# Designing a minibinder for an acyl carrier protein

The target is an acyl carrier protein from Actinomycetota, or possibly one domain of it. Its binding site is mostly helical and mixes nonpolar, polar and charged side chains.

Target sequence: MADQFAPHRYVSSALAFVAPGVDPDDLDTDLGLTTGDLQYLAASISLASGIEISDRDALGLRTVRAIEEYLARHHR

The starting design is an 89-residue helical minibinder: MSEMERELERNREIHKRLAKDPDFREFVEKIVEGRDKTAEEIIQEHRDELREKRKKAAERLGLDLTEEQLNLFYSIAFFRVMREIKASQ

Structure prediction before any mutation:
Amino acid sequence: MADQFAPHRYVSSALAFVAPGVDPDDLDTDLGLTTGDLQYLAASISLASGIEISDRDALGLRTVRAIEEYLARHHR
Amino acid sequence: MSEMERELERNREIHKRLAKDPDFREFVEKIVEGRDKTAEEIIQEHRDELREKRKKAAERLGLDLTEEQLNLFYSIAFFRVMREIKASQ
Repeated sequence: MADQFAPHRYVSSALAFVAPGVDPDDLDTDLGLTTGDLQYLAASISLASGIEISDRDALGLRTVRAIEEYLARHHR
Repeated sequence: MSEMERELERNREIHKRLAKDPDFREFVEKIVEGRDKTAEEIIQEHRDELREKRKKAAERLGLDLTEEQLNLFYSIAFFRVMREIKASQ
């Protein structure tokens, strides 16, 4: 069922936990995450989306836009 | 190898060991079974019991984690176990 592909929702939910002061609608500002928070974010989003985000790929995902584009690219 | 890459590897080893703890895994399987909730919603509902389970797992494994590290690495371990459960279906 593809009725639940909601990349912005996946990202917003995970960000509410690790970076509650960040506006998830601000697509282009660097999130400023520590290494551990980035690993949490990647693991949380991977679970919710079913799309694996490797730790190495996560290093390059520094904005909401980058994450959402990654998910769209790997959704297929 | 960059400092960030080394930190990622260290963190990965920690939450992999936590995710393999049988008592923790059994508990996660029970609270996830048949639920249509997000991981964060499940964690919120079971916050106190998860806190005890991750504390005991850290003690069993001899991991000396700060409270902040404990919360973070066990959340990651929970997500990995939950993903494995979903993938096994």

All structures and outcomes here are computed, not measured. Each round tests one binder substitution against the baseline, the best design so far.

## Round 1: E40I

Binder E40, in helix 3, hydrogen-bonds to target S44. What happens with isoleucine there?

The substitution is predicted to be damaging, and no reliable pose emerges. Isoleucine cannot hydrogen-bond through its side chain, so this spot may need a polar partner. E40 stays.

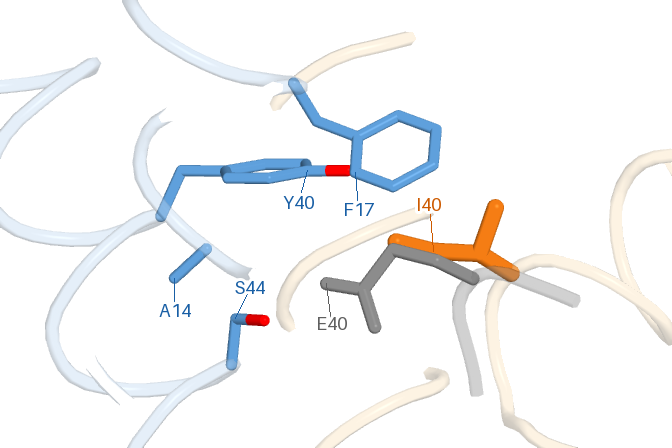
E40I beside target A14, F17, Y40 and S44, with the old side chain gray, the new one orange and target residues blue. These views use one predicted model apiece and draw its polar contacts as dashes; a bond that most other predictions lack is treated as absent in the text.

## Round 2: L72M

In helix 4, binder L72 rests against target G36 and Y40. How does methionine compare?

It is predicted to be tolerated, with no real gain. M72 keeps both contacts, probably because it is similarly sized and nonpolar. Elsewhere, binder F79 gains target F17, while binder L8 loses target T35 and Q39. The baseline is unchanged.

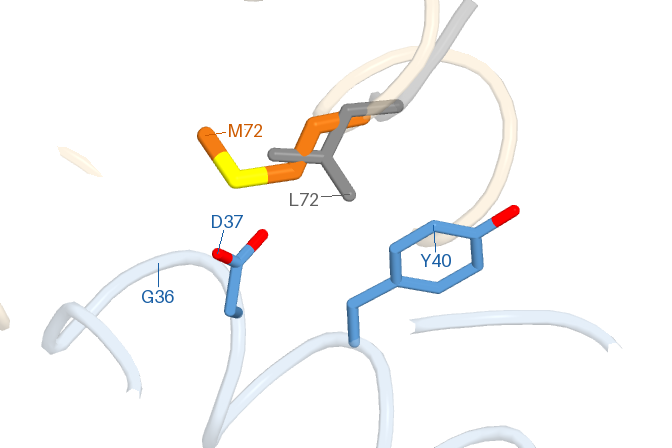
L72M with target G36, D37 and Y40.

## Round 3: R83Y

Binder R83, in helix 4, lies against target loop residue E52. What does tyrosine do here?

The change is predicted to be damaging and leaves the binder's placement uncertain. A rigid, neutral ring probably suits this acidic neighbor less than flexible, positive arginine, which stays.

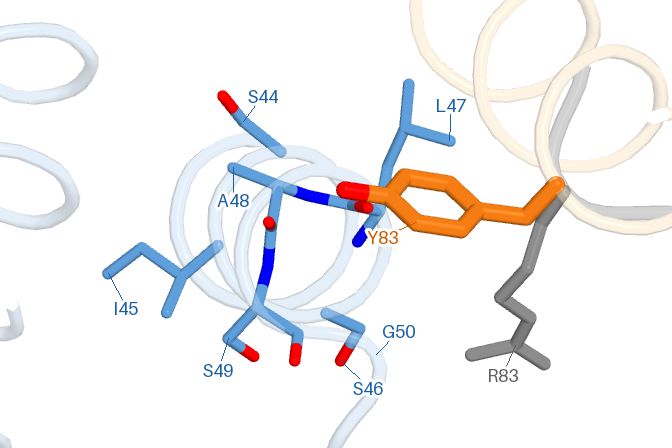
R83Y, overlaid on the earlier pose, with target residues S44 through G50.

## Round 4: F24I

Binder F24, in helix 2, makes no lasting contact with the target. What follows from substituting isoleucine?

F24I is predicted to be highly advantageous and joins the baseline. I24 makes no lasting contact either, but binder H15 now meets target Q39. Repacking within the binder may position helix 1 better, though the contacts alone cannot explain so large a gain.

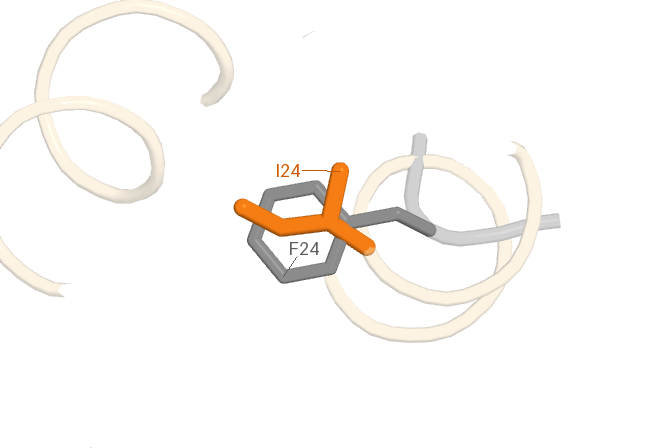
F24I, with no target residue near enough to draw.

## Round 5: N11P

Binder N11, in helix 1, hydrogen-bonds to target Q39. How does proline fare?

The predicted effect is severely damaging, with no dependable pose. Proline removes the hydrogen-bonding amide and may also distort the helix. N11 is retained.

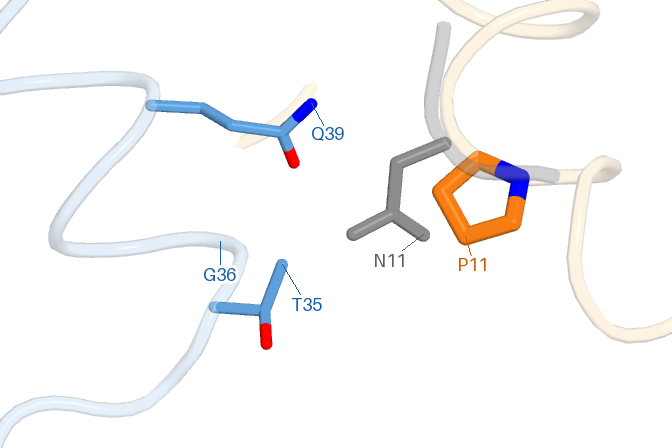
N11P, overlaid on the earlier pose, with target T35, G36 and Q39.

## Round 6: R83A

Binder R83 now lies along target S46, L47 and E52, forming a salt bridge with E52. What if it shrinks to alanine?

This is predicted to be very damaging, and the complex is no longer modelled with confidence. Like tyrosine, alanine lacks the positive charge that E52 appears to favor, and it also gives up arginine's reach. R83 stays.

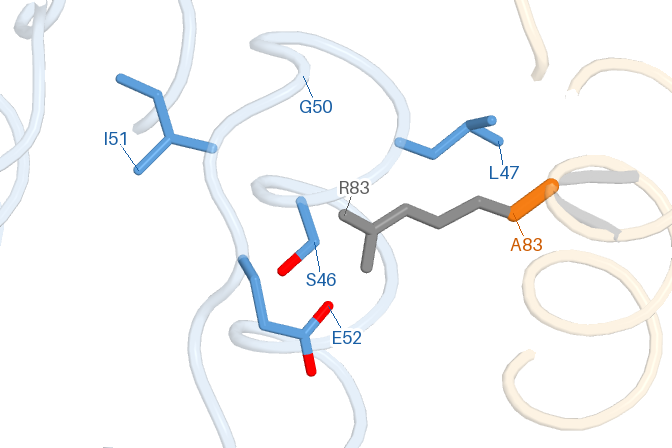
R83A, overlaid on the earlier pose, with target S46, L47, G50, I51 and E52.

## Round 7: R80M

Binder R80, in helix 4, forms a salt bridge with target D55. What is the effect of methionine?

It is predicted to be strongly damaging, yielding no trustworthy pose. Methionine is long and flexible but neutral, which suggests that the charge matters. The baseline keeps R80.

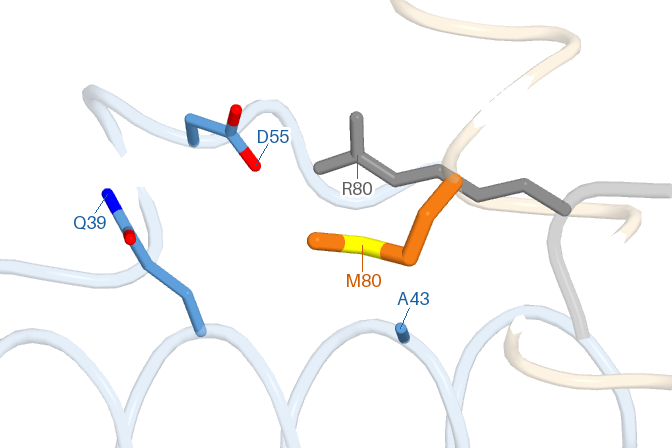
R80M with target Q39, A43 and D55.

## Round 8: E40K

In the current baseline, binder E40 only brushes target S13, A14, F17, Y40 and S44. What does reversing its charge do?

Lysine is predicted to be severely damaging, and no clear pose results. Such light contacts explain little, but neither lysine nor isoleucine can accept hydrogen bonds from nearby hydroxyls as glutamate can. E40 remains.

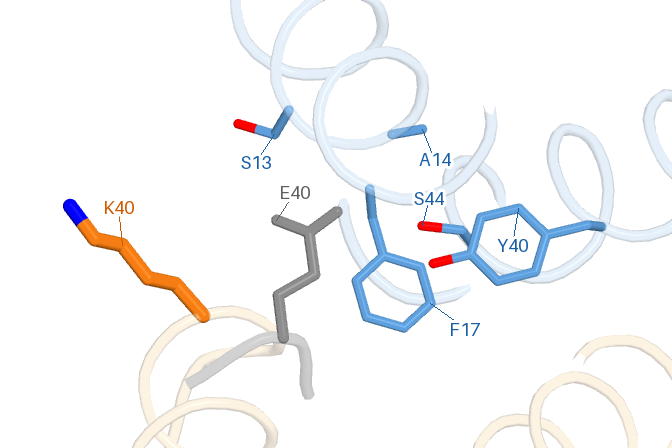
E40K, overlaid on the earlier pose, with target S13, A14, F17, Y40 and S44.

## Round 9: A39S

Binder A39, in helix 3, grazes target L47. How does adding a hydroxyl play out?

Serine is predicted to be very damaging, leaving the pose unresolved. One faint contact hardly accounts for that, although serine may weaken the helix or sit poorly beside leucine. A39 is kept.

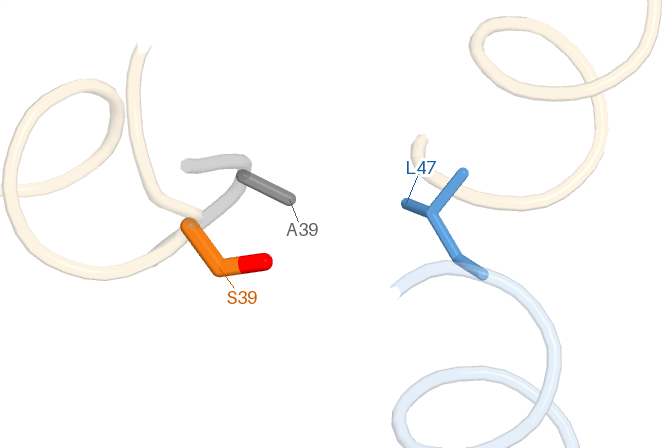
A39S, overlaid on the earlier pose, with target L47.

## Round 10: L8Q

In helix 1, binder L8 presses against target D55 and L59. What happens with glutamine?

L8Q is predicted to be highly damaging, and the binder cannot be placed reliably. A polar amide is probably a poor substitute for nonpolar packing against L59. L8 stays.

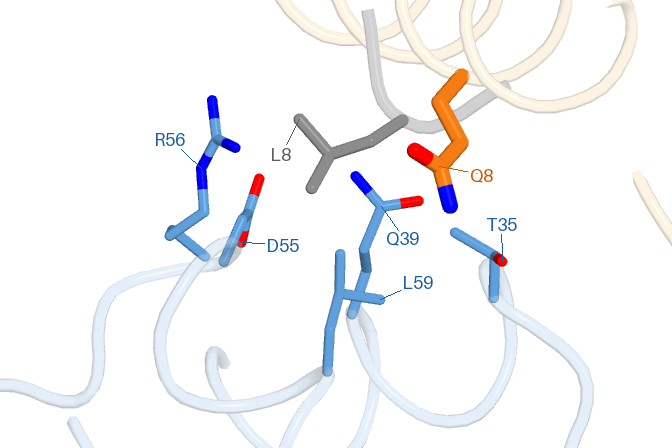
L8Q, overlaid on the earlier pose, with target T35, Q39, D55, R56 and L59.

## Round 11: F79L

Binder F79, in helix 4, covers target Y40, A43, S44 and L47. How does the smaller leucine compare?

It is predicted to be strongly advantageous and is carried forward. L79 keeps target Y40, A43 and S44 but loses L47, while binder S75 gains target F17. Less bulk may let helix 4 settle more snugly.

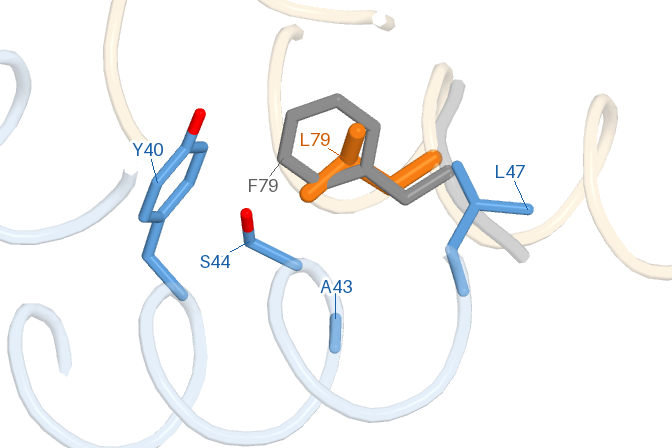
F79L with target Y40, A43, S44 and L47.

## Round 12: K20E

Binder K20, in helix 1, has no persistent target contact. What comes of making it negative?

The reversal is predicted to be tolerated, leaving the design about level. E20 also stays clear of the target, which probably explains the indifference. It is not adopted.

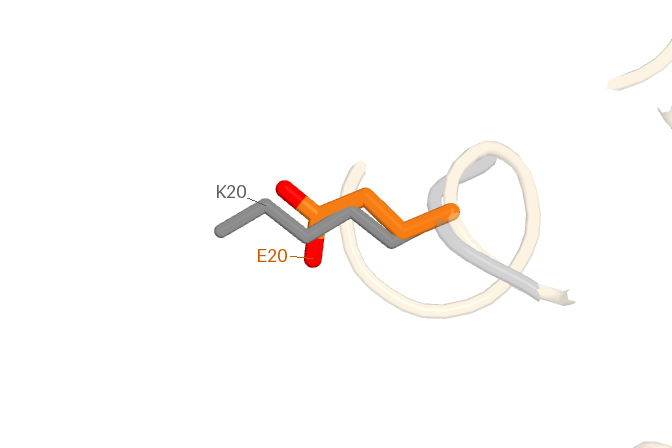
K20E, with no target residue within drawing range.

## Round 13: N11L

Binder N11 still hydrogen-bonds to target Q39. What does the similarly sized leucine do?

The substitution is predicted to be severely damaging. The binder takes a different pose, in which L11 merely grazes target F17. Leucine suits helices, so the loss it shares with proline, the amide's hydrogen bond, is the likelier cause. N11 stays.

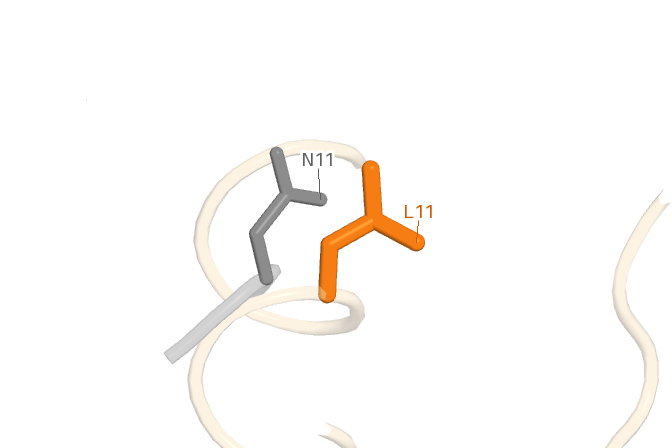
N11L, with the old binder overlaid on the new pose and no target residue near enough to draw.

## Round 14: R83Y

Binder R83 now touches target L47 and forms a salt bridge with target E52. How does tyrosine fare with I24 and L79 present?

Here it is predicted to be very damaging, with no credible pose. Every replacement tried at this position removes the positive charge, pointing to the pairing with E52. R83 is retained.

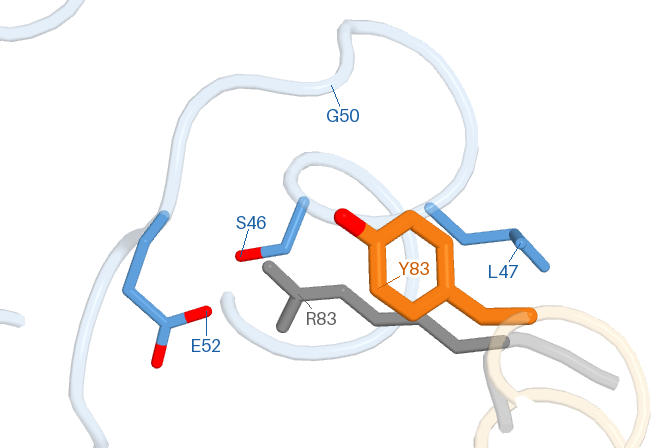
R83Y, overlaid on the earlier pose, with target S46, L47, G50 and E52.

## Round 15: H15I

Binder H15, in helix 1, leans on target Q39. What changes with isoleucine?

H15I is predicted to be advantageous and enters the baseline. I15 only skims Q39, so the contacts do not explain the gain. Better nonpolar packing within the binder is one possibility.

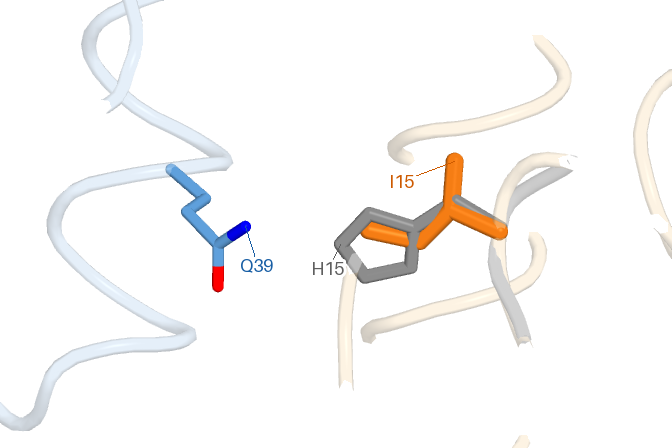
H15I with target Q39.

## Round 16: E5W

Binder E5, in helix 1, forms a salt bridge with target R56. What is the result with tryptophan?

The prediction is that it is highly damaging, with no convincing pose. A bulky, neutral ring probably cannot make up for the lost charge pair. E5 stays.

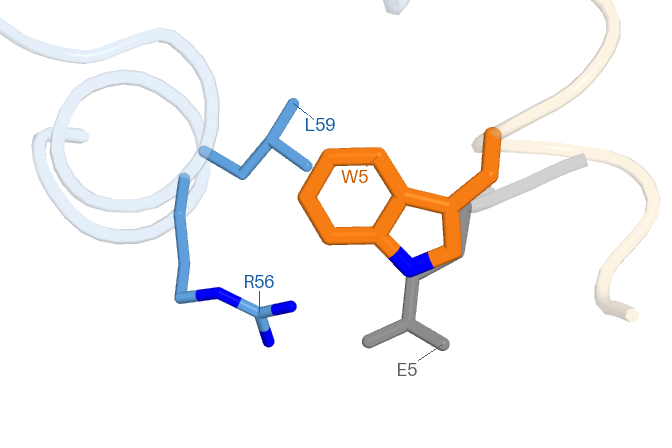
E5W, overlaid on the earlier pose, with target R56 and L59.

## The final design

The best design combines F24I, F79L and H15I. It is predicted to be far better than the start, and its interface is modelled with confidence.

Final sequence: MSEMERELERNREIIKRLAKDPDIREFVEKIVEGRDKTAEEIIQEHRDELREKRKKAAERLGLDLTEEQLNLFYSIAFLRVMREIKASQ

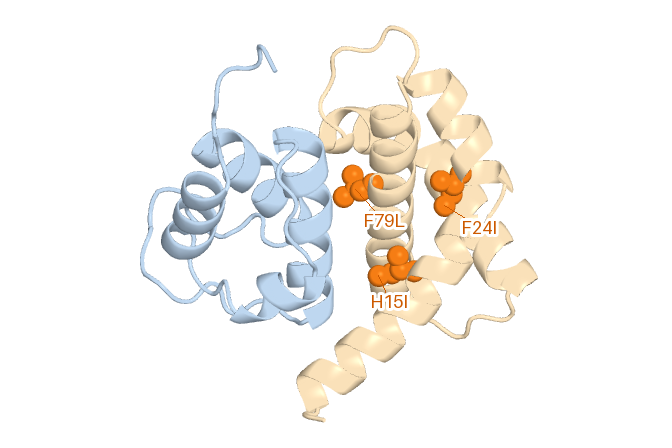
The final complex, with the target pale blue, the binder pale orange and side chains that differ from the start as orange spheres.

## What this target wants from a binder

The predictions favor complementary charges: binder E5 against target R56, R80 against target D55, and R83 against target E52. Binder E9 and R12 add salt bridges to target R56 and D55 respectively, though neither was varied. Hydrogen bonding also appears important, with binder N11's amide meeting target Q39 and binder E40's carboxylate meeting target Y40 and S44.

For packing, the predictions favor medium-sized nonpolar side chains. Binder L8 sits against target L59, while binder L72, I76 and L79 gather around target Y40. Methionine serves about as well at binder position 72, and leucine does much better than phenylalanine at 79. Isoleucine is favored at binder positions 15 and 24, despite little or no target contact.

The predictions argue against neutralizing the tested salt bridges, giving up the hydrogen-bonding groups of binder N11 and E40, or making binder L8 or A39 polar.